# A nanobody against an archaeal peptidylprolyl isomerase, side chain by side chain

The starting design was a nanobody that sat against an archaeal peptidylprolyl isomerase using all three CDR loops and part of its framework. Nothing here was measured in an experiment: structures and binding effects alike are computational predictions.

Target sequence: MPMRIPGRYAHARHILVGSKSEAQAILNEITNARKPLRMFKKMARDYSKCPTAEKKGDLGEFHERQMDPAFSRQVWAQELESCDCFIKTRFGFHLIWVHSRDD

Starting nanobody: QVQLVESGGALVQPGGSLRLSCAASGFISRYSVMSWYRQAPGKEREWVAAIINIGGYTSYEDSVKGRFTISRDDARNTVYLQMNSLKPEDTAVYYCARLAHPLAESYDYWGQGTQVTVSS

Predicted starting complex, target first:
């Protein structure tokens, strides 16, 4: 059994885009879609500037301290299996989909 | 291991141009972010520009937008910072740094820096 660093873990996806207007347009597509997760994956593959685009935004499992602090705060704050906002980092704007997390 | 070596720093007059280079030894994955930082005397180190993935996505600090251009030569494993329209406020030691991916907590490799001085 692999040793686990103390703290909380999550599984999430993200989409990175360069502008707020792009992030808002993508958010609108996701929230209006009949299958929001399917749309999130499509938008990540088609528009994300991060190399994780090729995995439809999938970040796999990560420890809360492995990631940018603003990103981690949002992952532990937002509703699971949904996307209703985006956050800013110095690289641009991120939409986030949280599949699971430790509480 | 990754080693980063900056070069190209010089003394230039206001309005001049310089191109900085950051040569990397070792593996730099397509997920990595390469960034330029700068530190003026008595000030905190500040982020200047970044380039991520093989698609060449770039991001800039507001005060350098339109004047500085970051680029990458994959064949030479080298990142460049083209600095145009230089101002005295651009005077600093410029550092190259690697972030394992755009959402990583911190930069894990730093160069030793190259001095840029903009003075008449």
């Amino acid at each position: 059994m692999p040793m686990r660093i103390p703290g909380r873990y999550a599984h999430a996806r993200h989409i990175l885009v360069g502008s707020k207007s792009e992030a808002q347009a993508i958010l609108n597509e996701i929230t209006n879609a009949r299958k929001p997760l399917r749309m999130f994956k499509k938008m990540a593959r088609d528009y994300s500037k991060c190399p994780t685009a090729e995995k439809k935004g999938d970040l796999g499992e990560f420890h809360e301290r492995q990631m940018d602090p603003a990103f981690s705060r949002q992952v532990w704050a937002q509703e699971l299996e949904s996307c209703d906002c985006f956050i800013k980092t110095r690289f641009g704007f991120h939409l986030i989909w949280v599949h699971s997390r430790d509480d | 291991q990754v080693q980063l070596v900056e070069s190209g720093g010089a003394l230039v007059q206001p309005g001049g141009s310089l191109r900085l280079s950051c040569a990397a030894s070792g593996f730099i994955s397509r997920y990595s972010v390469m960034s330029w930082y700068r530190q003026a005397p008595g000030k905190e180190r500040e982020w200047v520009a970044a380039i991520i993935n093989i698609g060449g996505y770039t991001s800039y600090e507001d005060s350098v937008k339109g004047r500085f251009t970051i680029s990458r030569d994959d064949a030479r494993n080298t990142v460049y910072l083209q600095m145009n329209s230089l101002k005295p406020e651009d005077t600093a030691v410029y550092y190259c740094a690697r972030l394992a991916h755009p959402l990583a907590e911190s930069y894990d490799y730093w160069g030793q820096g190259t001095q840029v001085t903009v003075s008449s």

Residues are numbered sequentially along each chain, with no antibody scheme. In CDR3, Leu103 nestled among the target's His14, Leu59, Phe71 and His94, while the loop's backbone hydrogen-bonded to that of target Gln66 and Asp68. CDR2 and the framework gathered around the target's Arg90 and Phe91. CDR1 met the helix carrying target Pro51 and Glu54, where binder Arg30 formed a salt bridge.

## CDR3 and its neighbors

The first trial, Tyr107Trp, enlarged a CDR3 residue that only grazed the target's Phe91. The variant was predicted to underperform the starting design, which remained the working design. No reliable pose emerged, so the contacts offered no explanation.

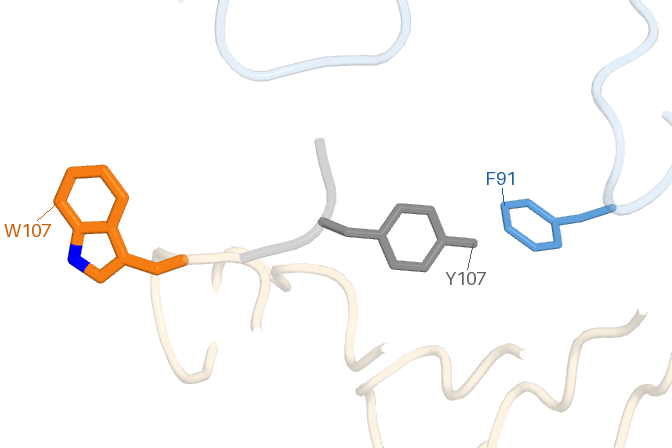
Tyr107Trp is overlaid on the earlier pose, with the old side chain gray, the new one orange and target Phe91 blue. Each close-up shows one of several predicted models, with close polar atoms joined by dashes; the text follows the consensus of the predictions, so the two can differ.

Pro102Leu/Leu103Trp changed both the proline resting on target Cys50 and the leucine in the His14 pocket. Given this pair, the binder was expected to bind far worse. It could not be placed with confidence. Crowding or an altered loop shape was plausible, but neither change could be singled out.

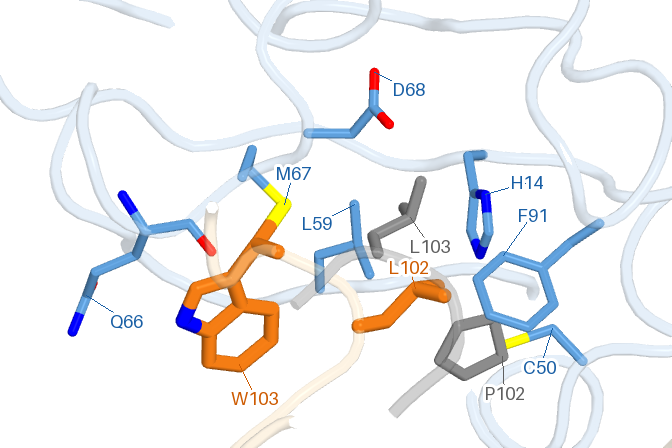
Pro102Leu/Leu103Trp is shown among target residues including His14, Cys50, Leu59 and Phe91.

Glu105Ser shortened a residue that lay against target Gln66 and Met67 and shared a backbone hydrogen bond with Gln66. It probably improved binding, by prediction, and entered the working design. Serine kept those contacts and added a hydrogen bond to the backbone of target Arg65, a possible source of the gain.

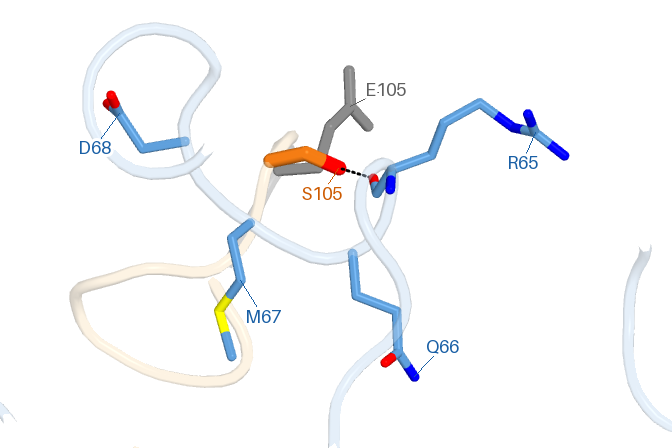
Glu105Ser is shown beside target Arg65, Gln66, Met67 and Asp68.

Ala104Phe put a ring where alanine had brushed the target's Gln66, Met67 and Asp68. The variant's computed binding fell far below the working design's. It had no dependable pose, perhaps because the ring lacked room so close to the paired backbones.

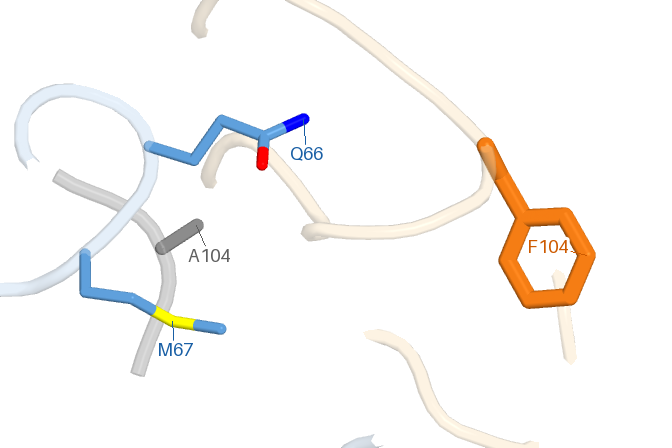
Ala104Phe is overlaid on the earlier pose near target Gln66 and Met67.

## CDR2 and the pocket beneath CDR3

Tyr57Trp/Tyr107Arg replaced two tyrosines. Tyr57 touched target Lys49 and hydrogen-bonded to the backbone of Phe91, a residue that Tyr107 scarcely reached. With both changes, the binder was predicted to bind worse. No convincing pose was found, and the two effects could not be separated.

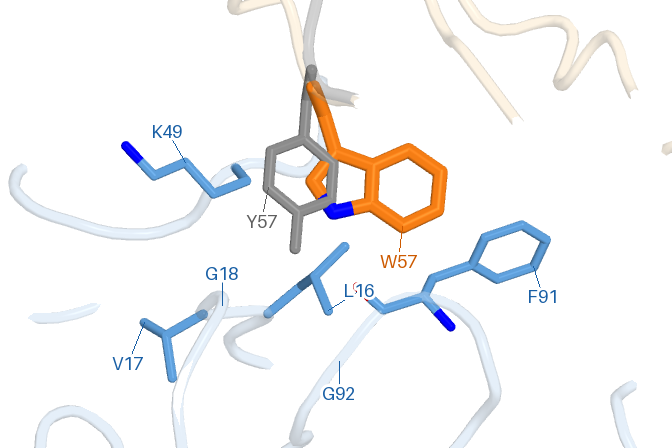
Tyr57Trp is overlaid on the earlier pose near target Leu16, Gly18, Lys49 and Phe91.

Ile54Gln swapped a hydrophobic CDR2 residue lying on target Pro51 for a polar one. It probably improved modelled binding and was carried forward. Glutamine still rested on Pro51, and binder Tyr57 gained contact with target Leu16. An amide may have better suited a spot near the target's charged Glu54.

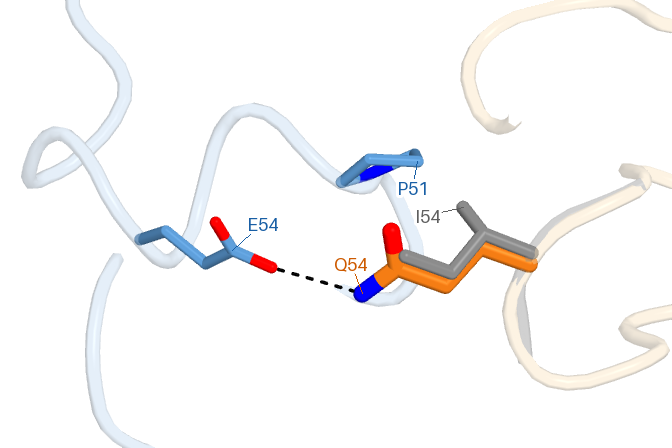
Ile54Gln is shown with target Pro51 and Glu54.

Leu103His altered the residue surrounded by target His14, Leu59, Phe71 and His94. This variant was predicted to underperform the working design by a wide margin. Its placement was uncertain, and a flat, polar ring was presumably a poor substitute for branched hydrocarbon.

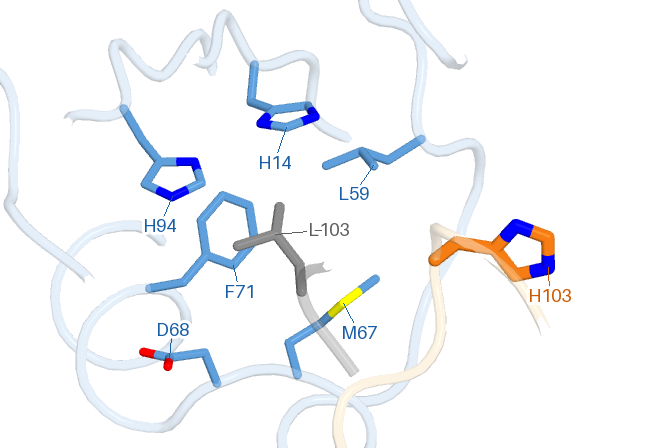
Leu103His is overlaid on the earlier pose among target His14, Leu59, Phe71 and His94.

Leu103Met offered the same pocket an unbranched hydrophobic side chain. Given methionine, the binder was expected to bind much worse. The backbone bond to target Asp68 and most of the packing survived, but contact with target Leu59 did not, suggesting that shape mattered as well as hydrophobicity.

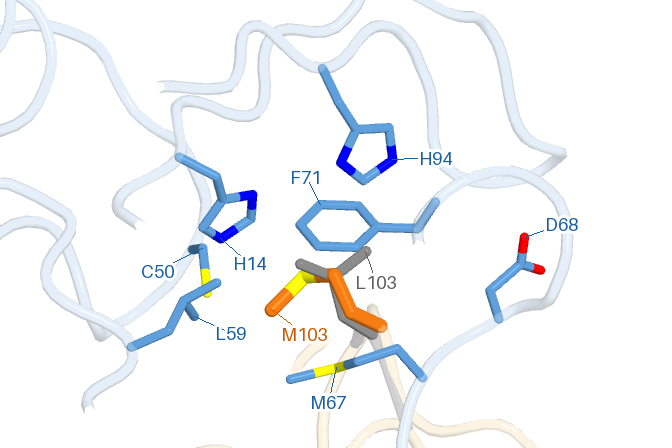
Leu103Met is shown with target His14, Leu59, Asp68, Phe71 and His94.

Tyr57Glu removed a tyrosine that lay across target Leu16, Gly18, Lys49 and Phe91 and bonded to the Phe91 backbone. The prediction was that it severely impaired binding. No trustworthy pose resulted; glutamate probably could not replace the ring's broad surface.

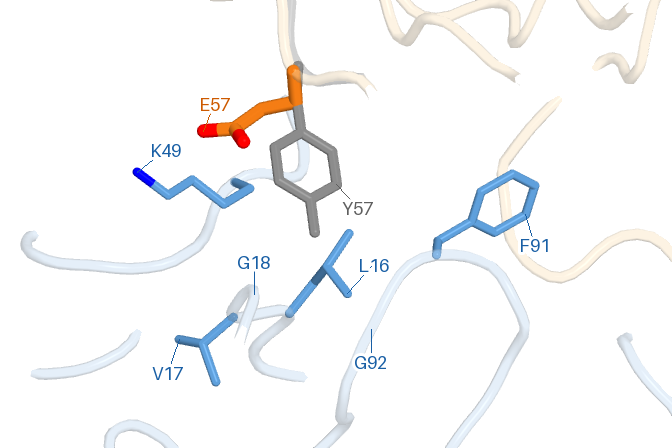
Tyr57Glu is overlaid on the earlier pose beside target Leu16, Gly18, Lys49 and Phe91.

Ser59Asp brought a charge to a CDR2 position that touched target Phe91 and hydrogen-bonded to the Arg90 backbone. The variant's predicted binding trailed the working design's badly. Its pose was unresolved, but a carboxylate, unable to donate a hydrogen bond, may have been unwelcome near a backbone carbonyl.

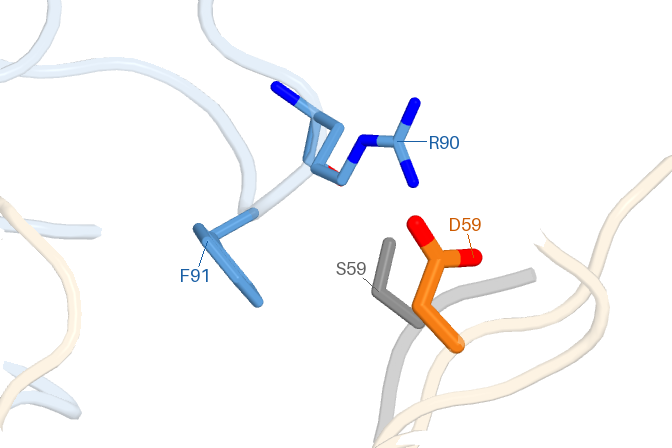
Ser59Asp is shown with target Arg90 and Phe91.

Ala104Ser added a hydroxyl to the alanine skimming target Gln66, Met67 and Asp68. With it, the binder was computed to bind far worse. Serine held no stable contact and the pose shifted, separating binder Arg30, Gln54 and Tyr57 from target Glu54, Pro51 and Leu16, respectively. Alanine may have helped seat the loop despite touching so little.

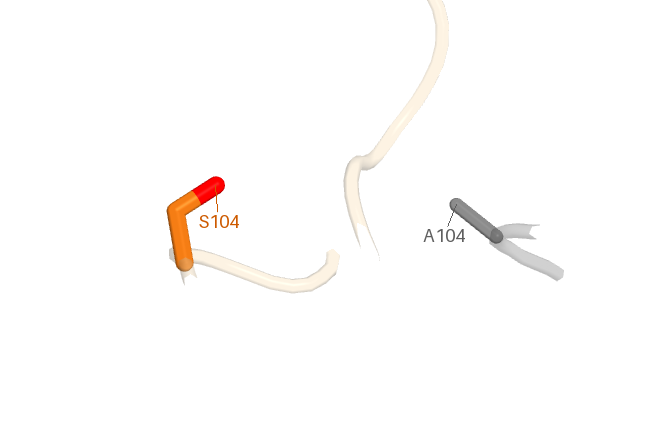
Ala104Ser is shown with the old binder overlaid on the new pose and no target residue near enough to draw.

Tyr57Phe took just the hydroxyl from the tyrosine that spanned target Leu16, Gly18, Lys49 and Phe91. It probably impaired binding, and the predicted loss was large. The ring kept most of its packing but lost Leu16 and the hydrogen bond to the Phe91 backbone, pointing to the hydroxyl as an anchor.

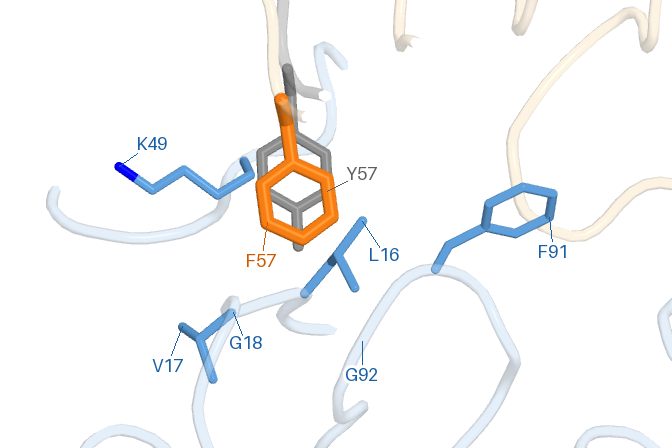
Tyr57Phe is shown with target Leu16, Gly18, Lys49 and Phe91.

## The edges near target Lys49 and Gln66

Gly55Asn gave a side chain to a CDR2 position with no lasting target contact. The variant was predicted to outperform the working design and replaced it. Asparagine hydrogen-bonded to the backbone of target Lys49, and binder Pro102 picked up target Pro51. These gains apparently outweighed the loss of Tyr57's contact with target Leu16 and Ser59's bond to target Arg90.

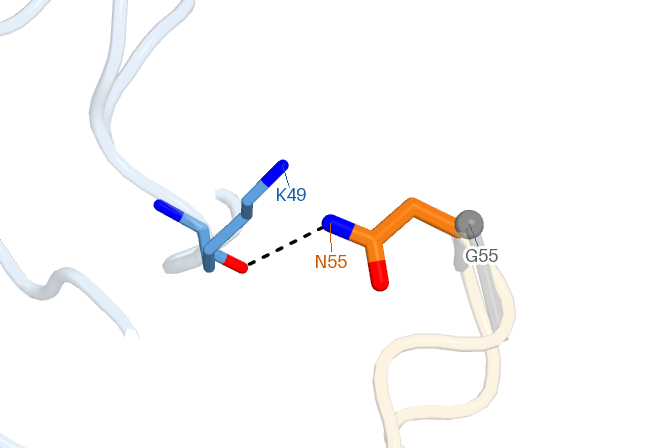
Gly55Asn is shown next to target Lys49.

Tyr31Asp/Ser105Arg changed two loops. Tyr31 had leaned on target Pro51 and bonded to Glu54, while Ser105 had engaged target Arg65, Gln66 and Met67. Given both changes, the binder was expected to bind better, and both were kept. Asp31 stayed on Pro51, Arg105 retained the Gln66 backbone bond and Met67 packing, and binder Gln54 now bonded to target Glu54. Leu103, however, lost touch with target His94. This mixed exchange did not clearly explain the gain, and neither change could be credited alone.

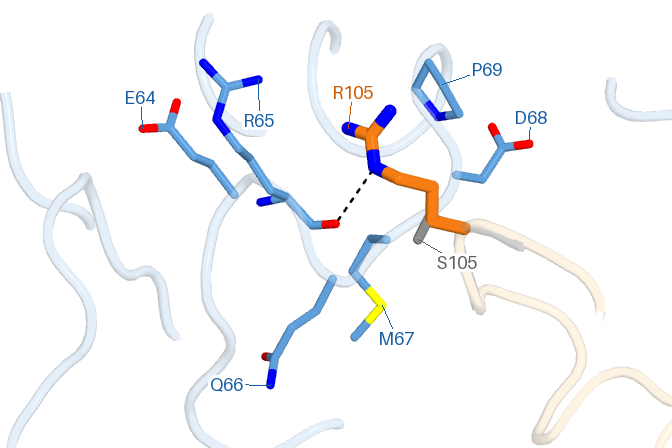
Ser105Arg is shown along the target stretch from Glu64 to Pro69.

## The pocket and the Phe91 patch

Leu103Gln put an amide where leucine touched target His14, Leu59 and Phe71. It probably impaired binding, by a large computed margin. Glutamine made a hydrogen bond to His14 but, like methionine, missed Leu59. The new bond seemingly could not repay the lost packing and the cost of burying a polar group.

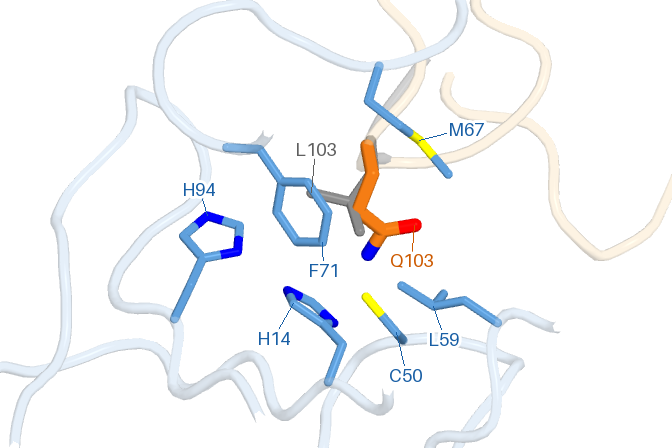
Leu103Gln is shown with target His14, Leu59, Phe71 and His94.

Tyr57Asp replaced a tyrosine that now contacted target Leu16 again, along with Gly18, Lys49 and the Phe91 backbone. The variant's modelled binding fell far short of the working design's. Aspartate formed a salt bridge with Lys49 but gave up the tyrosine's other partners, and binder Arg30, Ile52 and Gln54 lost their contacts with the target's Pro51 helix. Charge pairing appeared to be poor compensation, even with Ser59 bonding to target Arg90 and Pro102 reaching Leu16.

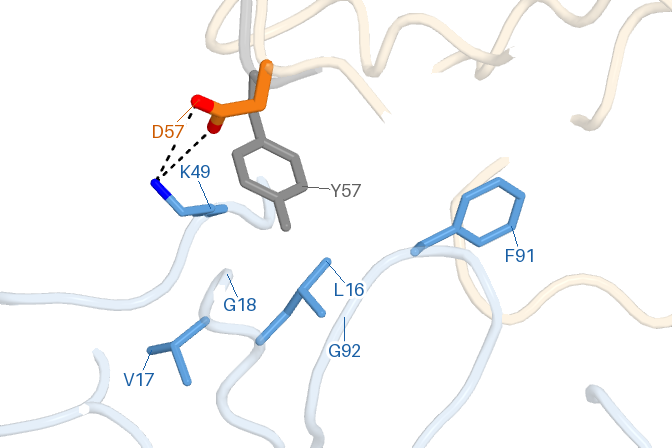
Tyr57Asp is shown near target Leu16, Gly18, Lys49 and Phe91.

Ser59Asn enlarged the serine resting on target Phe91. With asparagine there, the binder was predicted to bind worse. It gained a hydrogen bond to the target's Arg90 backbone but lost the Phe91 contact, so the smaller serine may simply have fitted better.

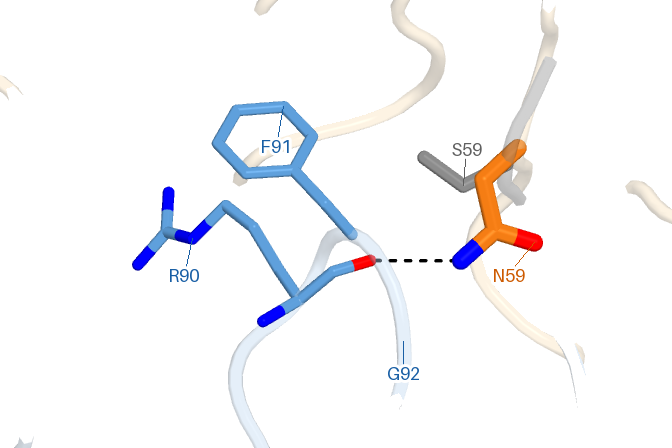
Ser59Asn is shown with target Arg90, Phe91 and Gly92.

Gln54Asn/Leu99Trp shortened the residue contacting target Pro51 and Glu54 and enlarged a CDR3 leucine lying on target Phe91. The pair probably impaired predicted binding severely. No pose could be assigned reliably; shorter reach, crowding at Phe91 or both could have been responsible.

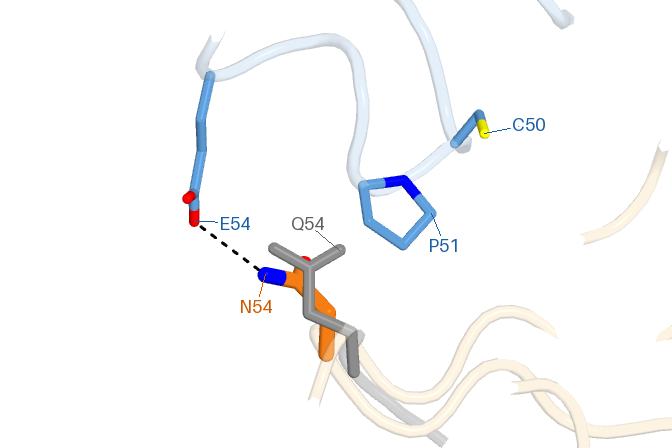
Gln54Asn is shown with target Cys50, Pro51 and Glu54.

Tyr57Ser kept a hydroxyl but removed the ring lying on target Leu16, Gly18 and Lys49. The variant was computed to underperform the working design greatly. Serine touched only Lys49, although binder Ser59 regained its bond to target Arg90. Without the ring, the hydroxyl presumably could not reach the target's Phe91 backbone.

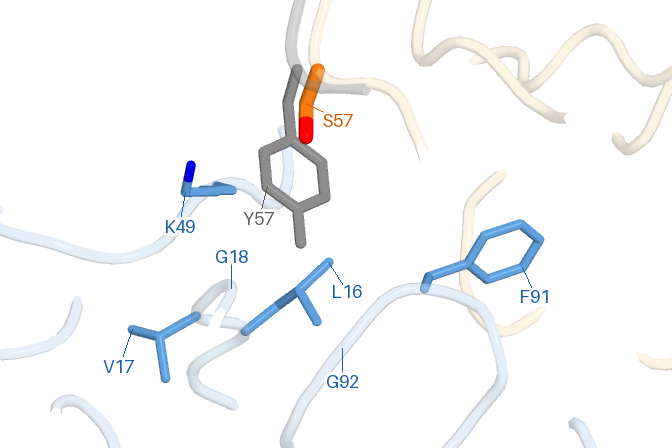
Tyr57Ser is shown beside target Leu16, Gly18, Lys49 and Phe91.

## The whole interface

The best design in the series carried Tyr31Asp/Ile54Gln/Gly55Asn/Glu105Arg. It had a confidently modelled interface and was predicted to bind far better than the start.

Final nanobody: QVQLVESGGALVQPGGSLRLSCAASGFISRDSVMSWYRQAPGKEREWVAAIINQNGYTSYEDSVKGRFTISRDDARNTVYLQMNSLKPEDTAVYYCARLAHPLARSYDYWGQGTQVTVSS

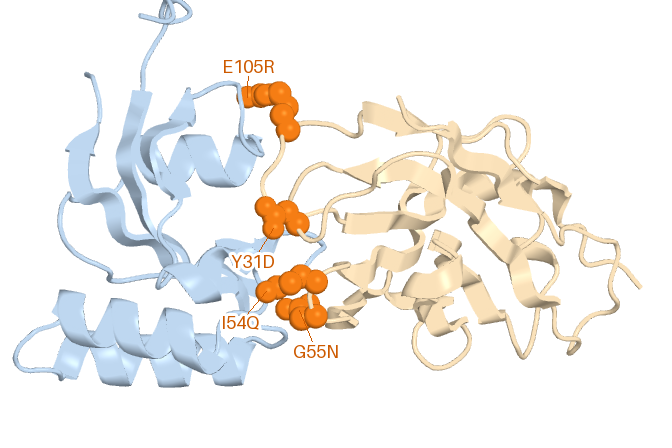
The final complex is shown with the target pale blue, the binder pale orange and the side chains that differ from the start as orange spheres.

The predictions favored a binder anchored by Leu103 and Tyr57. The pocket at target His14, Leu59 and Phe71 preferred branched, nonpolar leucine, even over methionine. Position 57 seemed to need both a ring for packing and a hydroxyl for the target's Phe91 backbone. Small residues did best at binder positions 104 and 59, alanine and serine respectively, while Val33, Trp47, Ala50 and Leu99 supplied a hydrophobic surround for target Phe91.

Predicted gains came around these anchors: glutamine at binder position 54, asparagine at 55 reaching the target backbone, and serine in place of glutamate at 105, bettered by arginine there together with Asp31. The changes to avoid were added bulk in CDR3, a hydroxyl at 104, aspartate or asparagine at 59, and trading either anchor for a new hydrogen bond or salt bridge.